Interviewer: The target is an S1/P1 nuclease from Chromobacteriaceae: MKKALALLLSAAFAASSAQALAWGQEGHRITGYIAQQLLSAKAKAEVAKLVPNADFAQLALYMDQHKQDLKQTLPGSDQWHYNDEPVCSGVTEDECPDGNCASNQIDHYRKVLADRAASKADRAQALTFLIHMVGDIHQPLHAADNLDRGGNDFKVQLPGSKKVSNLHSVWDTALVQQELNGANEKAWAASDLQRYQRNVAGWQGGGVMDWVHESNQYARADVYGPLAGFSCGASPSTPVYLDNTYLRAGGLLVDQQLAKAGARIAAVINQALN

The starting design is a 72-residue minibinder: SAFADKIEDLLDKMEEALEAQDKGKDEGGAAAKAKYDDLRAQLKDALENGEPETPKDRPHAIFIYYLFFGNE

The predicted pose of the binder on its target:
């Protein structure tokens, strides 16, 4: 009946409140382009069976685009975008309430994708979720928190702007847009594949919690550590100016983290579909 | 459920049609493409007009619709 699909078509509403997490759309698309180019021949063939003519850049956006629907049908899924790990005391195993964190759900959906007895619908969803969630844990503020909602409450000001922004959105979007500079996202991905080709094998080692630990360390050292007025558990009362030195260093880290994310998405998928 | 089974059957047949398209040349490839397009239309109809039976059916239908028709 049209009622079953009417729920599908009515999903376009403006939900305002939950901290949107992740890279912005540009960052996610870039990780998708990189990962898709690094698929093994076996994984490429298996992906084609699940999602014909798959576009990983489009799949990378699904969990954000459908966040409200997913929150209703998969309770707790709004928390699968991050590991809310303390930036000052470091990663702990206690930051996965009821299994609702990115690392735990990545481990779960790797198993679903690998399970040839699972339905095509379940396996295609697992693929789609893995692309997004592995991407998310490479944004340093998705693996760190300073009691500021991953930097959302940390007010900042960018050069040449009087508008107040927040630390989280700078790392999600502004730094990616700075590095993209209006260029083509596929061209960025191709450039990263050439630049980092010797790093890929090394980056694909380790496990999801190693990647969370790495991102948390970047958040401490490179996101928060350089900021005037940073202190553990507190946000400055006035906006912190982000100078060009901060933004240049941040842009380099964002570029590397998107490349790592793409390489590790591919490693997860290649291994699950082996 | 009958709803879920129909969706999976259509997905299986679409996979078979794509494999035939990849292996076929000239007329064989065109016929396989036409079969895929017909099966894709049947999938859309099943998702739009089918009757979900279990709590899992709706989230699957939403997701499958996104995968195949999200840009339409």
């Amino acid at each position: 009946m049209k009622k079953a699909l009417a729920l599908l078509l009515s999903a376009a509403f403006a939900a305002s409140s939950a901290q949107a997490l992740a890279w912005g759309q540009e960052g996610h698309r870039i990780t998708g382009y990189i990962a898709q180019q690094l698929l093994s021949a076996k994984a490429k063939a298996e992906v084609a069976k699940l999602v014909p003519n798959a576009d990983f850049a489009q799949l990378a956006l699904y969990m954000d685009q459908h966040k409200q629907d997913l929150k209703q049908t998969l309770p707790g899924s709004d928390q699968w975008h991050y590991n809310d790990e303390p930036v000052c005391s470091g990663v702990t195993e206690d930051e996965c309430p009821d299994g609702n964190c990115a690392s735990n759900q990545i481990d779960h959906y790797r198993k679903v994708l690998a399970d040839r007895a699972a339905s095509k619908a379940d396996r295609a969803q697992a693929l789609t979720f893995l692309i997004h969630m592995v991407g998310d844990i490479h944004q340093p503020l998705h693996a760190a928190d300073n009691l500021d909602r991953g930097g959302n409450d940390f007010k900042v000001q960018l050069p040449g702007s009087k508008k107040v922004s927040n630390l989280h959105s700078v790392w999600d979007t502004a730094l990616v847009q700075q590095e993209l500079n209006g260029a083509n996202e596929k061209a960025w991905a191709a450039s990263d594949l050439q630049r980092y080709q010797r790093n890929v094998a090394g980056w694909q080692g380790g496990g999801v919690m190693d990647w969370v630990h790495e991102s948390n360390q970047y958040a401490r050292a490179d996101v928060y550590g350089p900021l005037a007025g940073f202190s553990c558990g507190a946000s400055p009362s006035t906006p912190v100016y982000l100078d060009n030195t901060y933004l240049r260093a941040g842009g380099l880290l964002v570029d590397q983290q998107l490349a790592k994310a793409g390489a590790r998405i591919a490693a997860v998928i290649n291994q699950a579909l082996n | 459920s009958a709803f879920a089974d129909k969706i999976e059957d259509l997905l299986d047949k679409m996979e078979e049609a794509l494999e035939a398209q990849d292996k076929g040349k000239d007329e064989g490839g065109a016929a396989a493409k036409a079969k895929y397009d017909d099966l894709r239309a049947q999938l859309k109809d099943a998702l739009e007009n089918g009757e979900p039976e279990t709590p899992k059916d709706r989230p699957h239908a939403i997701f499958i619709y996104y995968l195949f028709f999200g840009n339409e």

How does it sit?

Designer: Every structure and binding effect here is a computed estimate, not a measurement. On binder helix 1, E8, L11, D12 and E15 gather around target K120. On helix 3, H60 hydrogen-bonds to target D122, F63 lies against target Y62, A124, Q125 and T128, and L67 touches target V51.

Interviewer: Mutations are to the binder, and each trial is compared with the parent sequence, the best so far. Is A61T with I62F predicted to bind more strongly?

Designer: No, more weakly. In helix 3, A61 has no stable target contact and I62 only grazes target Y62. The variant cannot be placed reliably, so contacts don't explain the loss.

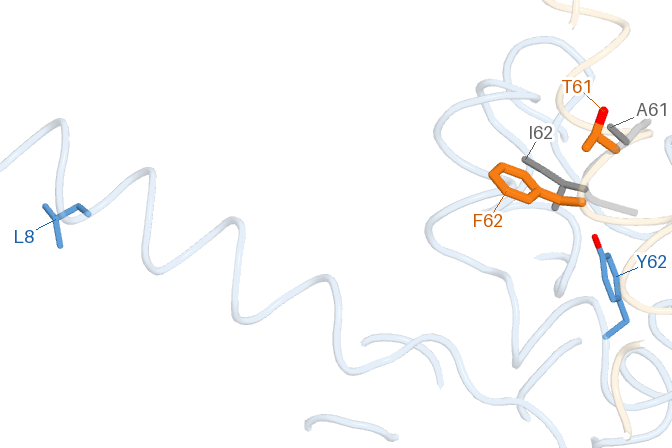
I62F and A61T with target L8 and Y62; old side chains are gray, new ones orange and target residues blue. Each close-up shows one of several predicted models, with close polar atoms joined by dashes; the discussion ignores those that don't recur across predictions.

Interviewer: After E15I and K56F, does predicted binding go down?

Designer: Yes, it goes down, and the pose is uncertain. E15 touches target K49 and forms a salt bridge with target K120, which isoleucine cannot do. That may matter, but K56, which brushes target D122, also loses its charge.

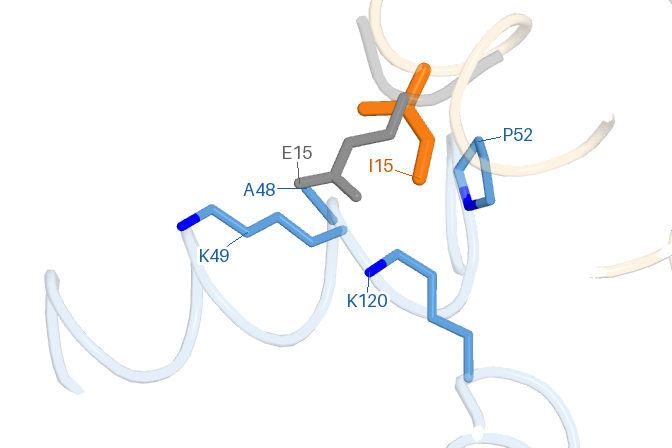
E15I with target A48, K49, P52 and K120.

Interviewer: How do E8R and N49P affect recognition of the target?

Designer: Predicted recognition suffers, with no dependable pose. E8 hydrogen-bonds to the backbone of target K120 and A121, where arginine may fit poorly. N49 has no lasting contact, but proline could disturb its helix, helix 2.

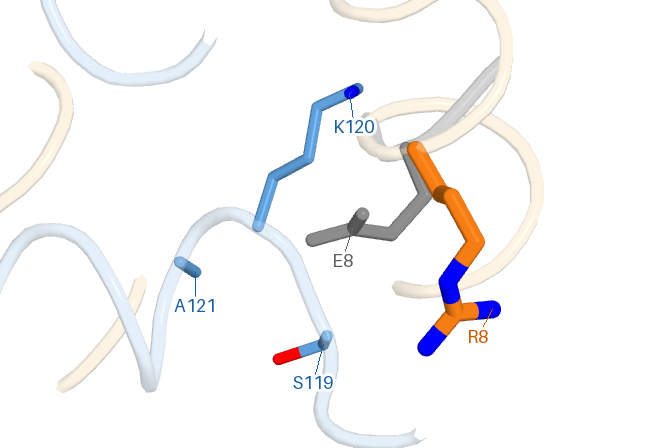
E8R laid onto the parent's pose, with target S119, K120 and A121.

Interviewer: Before I order N49H, K56L and R58G together, do they hurt binding?

Designer: Yes, binding is expected to suffer. Of these, only K56 even grazes the target, and the variant's placement is unclear. Glycine might loosen helix 3, but that is a guess.

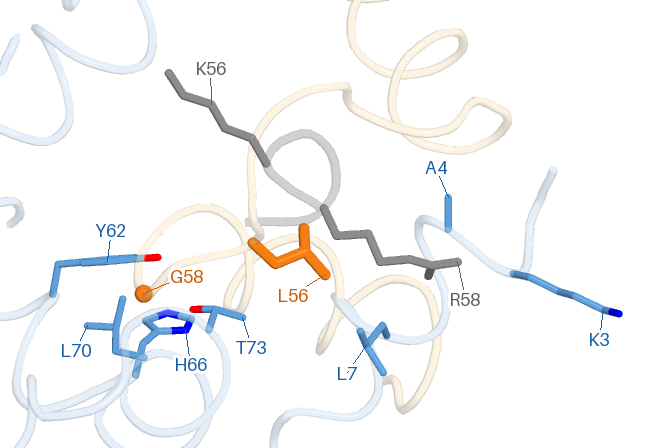
R58G and K56L laid onto the parent's pose, with target residues including L7, Y62 and T73.

Interviewer: Evaluate L11W with P52L: better, worse or equivalent?

Designer: A far better binder in the prediction, and the new parent sequence. L11 touches target K120; the larger tryptophan also reaches target A121 and A124 and hydrogen-bonds to the backbone of target L50. Binder position 52, in a loop, goes from no stable contact to skimming target A4. E8 loses several contacts. Neither mutation can take the credit alone.

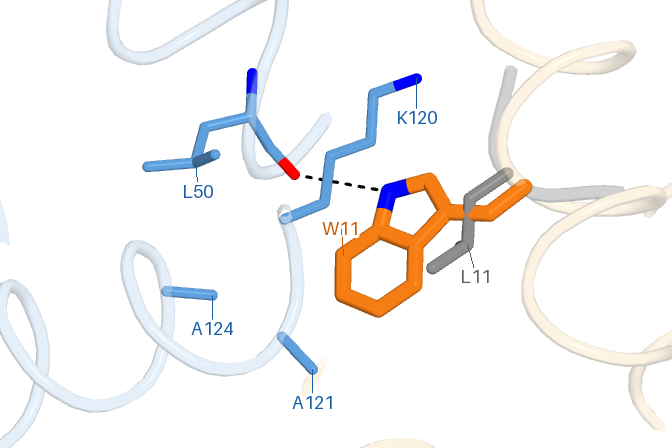
L11W with target L50, K120, A121 and A124.

Interviewer: Is the F63L variant predicted to bind more strongly?

Designer: Yes, and it carries forward. Leucine gives up target A124, keeps target Y62, Q125 and T128, and adds a hydrogen bond from its backbone to Y62. E8 regains target S119 and K120. The smaller side chain may let the helix settle better.

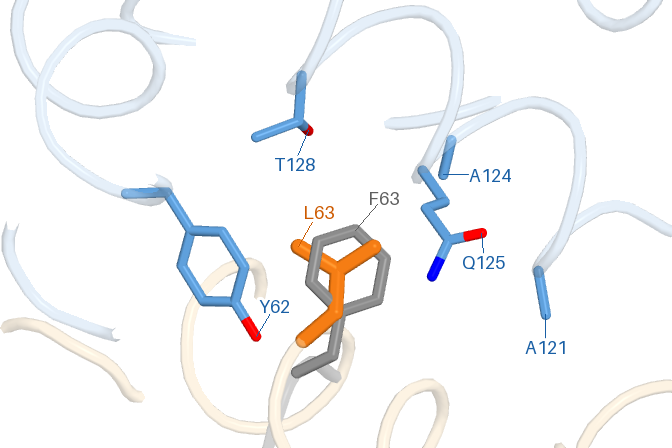
F63L with target Y62, A121, A124, Q125 and T128.

Interviewer: With R58F and L63I, does predicted binding drop?

Designer: Yes, steeply. R58 now rests on target T73, and phenylalanine adds target L7 and D69. Isoleucine keeps leucine's neighbours but loses the hydrogen bond, and E8 leaves target S119 and K120. Branching near the backbone may suit position 63 poorly, though either mutation could be responsible.

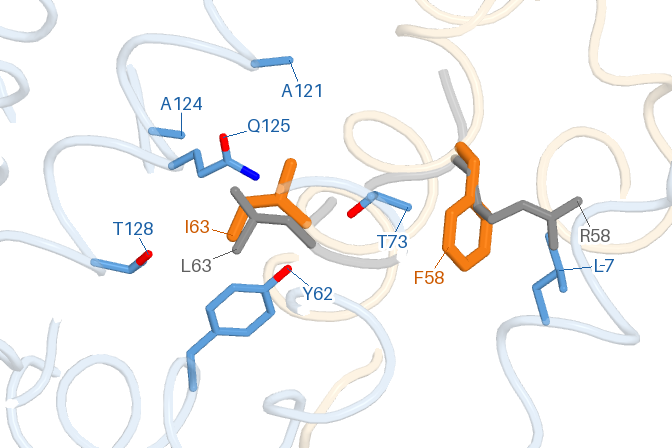
L63I and R58F with target residues including L7, Y62, T73 and Q125.

Interviewer: What do W11L, E51K and R58L do to recognition?

Designer: Predicted recognition improves, and all three enter the parent sequence. Position 11 returns to touching only target K120, so tryptophan's extra contacts are dispensable here. Loop position 51 stays off the target. L58 keeps target T73 and adds the nonpolar target L8, while binder I64 gains target A121 and binder L67 gains target L59. Better hydrophobic packing is a plausible cause, but no mutation is isolated.

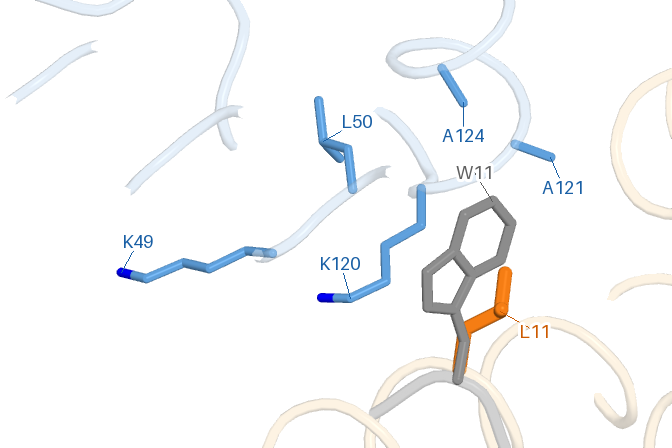
W11L with target K49, L50, K120, A121 and A124.

Interviewer: Would ordering L67S cost me binding?

Designer: Yes, a great deal by the prediction. L67 nestles against target V51 and L59; with serine, no reliable pose emerges. A small polar side chain probably cannot cover that greasy patch.

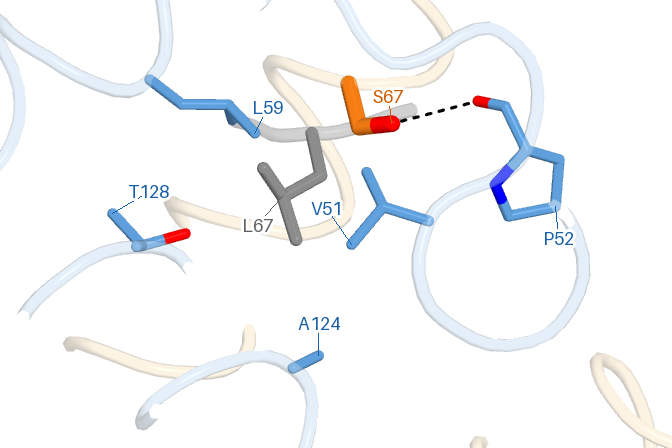
L67S with target V51, P52, L59, A124 and T128.

Interviewer: Is A31E better, worse or equivalent?

Designer: About equivalent as modelled, so the parent sequence stays. Neither residue at this helix 2 position holds a target contact. Binder I62 picks up target L8, without evident benefit.

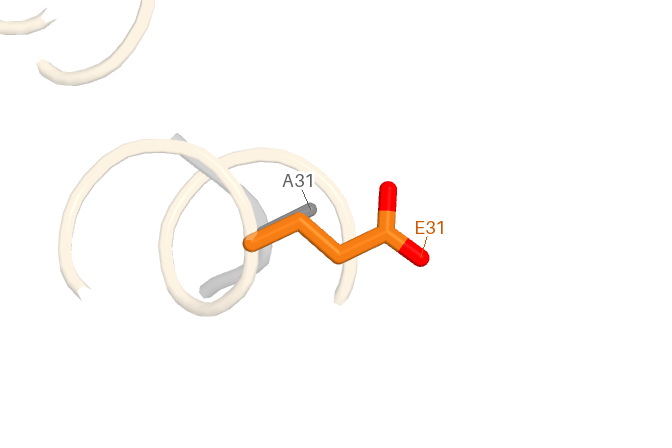
A31E, with no target residue close enough to draw.

Interviewer: Are E15Q and H60Y together predicted to strengthen binding?

Designer: No, it appears much weaker. Q15 loses the salt bridge and shifts from target K49 and K120 to target A48 and P52. Y60 keeps target A121 but loses histidine's hydrogen bond to target D122. Binder L11 also leaves K120, and E8 loses its backbone bond there. Both polar attachments go at once, so their shares are unknown.

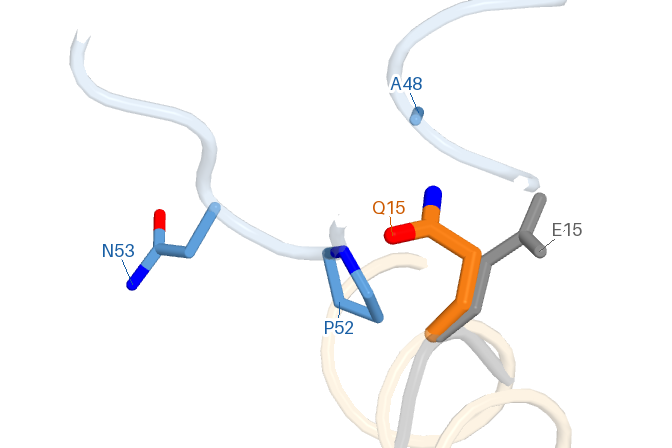
E15Q with target A48, P52 and N53, the old binder laid onto the new pose.

Interviewer: Does binding go down with E8R alone?

Designer: Yes, it is predicted to fall. Glutamate lies against target S119 and K120 and hydrogen-bonds to the K120 backbone; arginine holds no contact. It probably cannot replace that bond, and its positive charge may be unwelcome beside lysine.

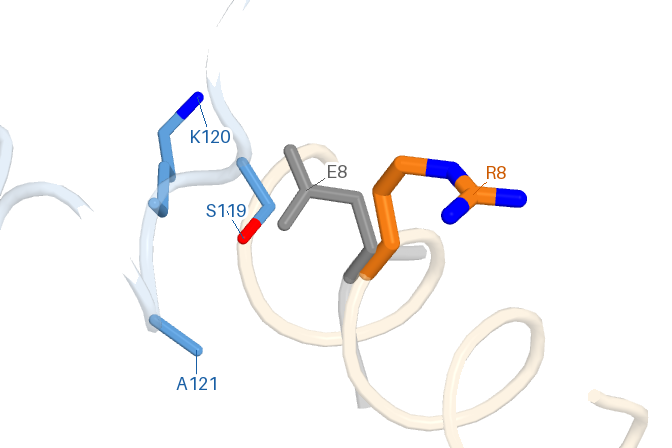
E8R with target S119, K120 and A121.

Interviewer: How does L11E affect recognition?

Designer: Modelled recognition suffers. Glutamate still touches target K120 but forms no salt bridge, and binder L18 loses target P52, despite new contacts with target L5 and L8 elsewhere. Position 11 seems to prefer a nonpolar group, such as leucine or tryptophan, against the lysine's hydrocarbon stem.

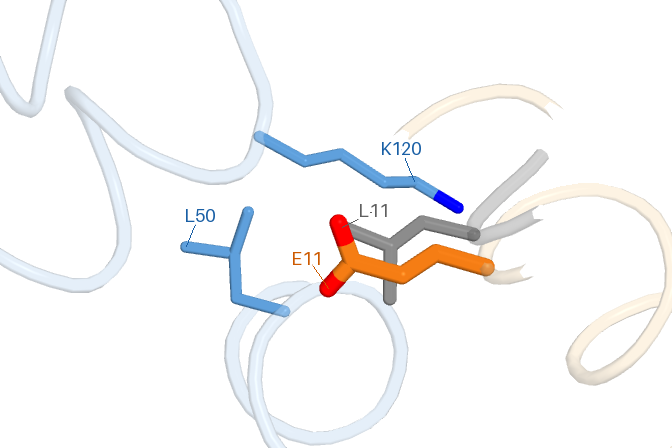
L11E with target L50 and K120.

Interviewer: Before E8P and P59G go on the order sheet, do they hurt?

Designer: Yes, predicted binding suffers badly. P8 loses glutamate's hold on target S119 and K120 and may distort helix 1. P59 rests on target T73, whereas glycine only brushes it and target Y62. Binder I64 also loses target A121. Both mutations could contribute.

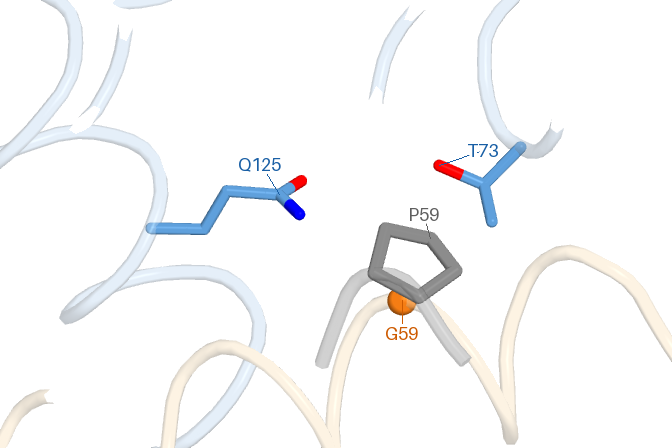
P59G with target T73 and Q125.

Interviewer: Which design comes out best?

Designer: The one carrying E51K, P52L, R58L and F63L: SAFADKIEDLLDKMEEALEAQDKGKDEGGAAAKAKYDDLRAQLKDALENGKLETPKDLPHAILIYYLFFGNE

Its predicted binding is far better than the starting design's, and its interface is modelled with confidence.

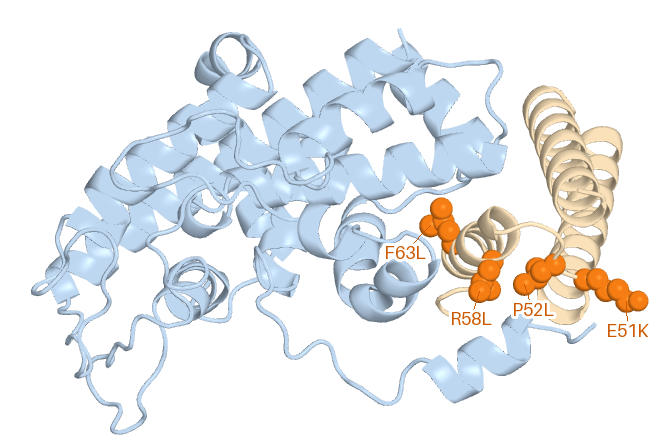
The final complex, with the target pale blue, the binder pale orange and side chains that differ from the start as orange spheres.

Interviewer: What does this target want from a binder?

Designer: The predictions favor acidic residues around target K120: E8 for the backbone hydrogen bond, and D12 and E15 for salt bridges, with a nonpolar residue at 11. On helix 3, they favor leucine over phenylalanine at 63, and leucine at 67 against target V51 and L59.

Less directly supported are L58 and P59 on target T73, and K56 and H60 making polar contacts with target D122. The binder's Y66 hydrogen-bonds to target Q58 and Q65, and its L18 and F68 cover target P52, but these, like D12, are never varied.

The predictions argue against arginine at 8, glutamate at 11 and serine at 67. Removing the charge at 15, or putting proline at 8, isoleucine at 63 or glycine at 58 or 59, also looks unfavorable, though only in combination with other mutations.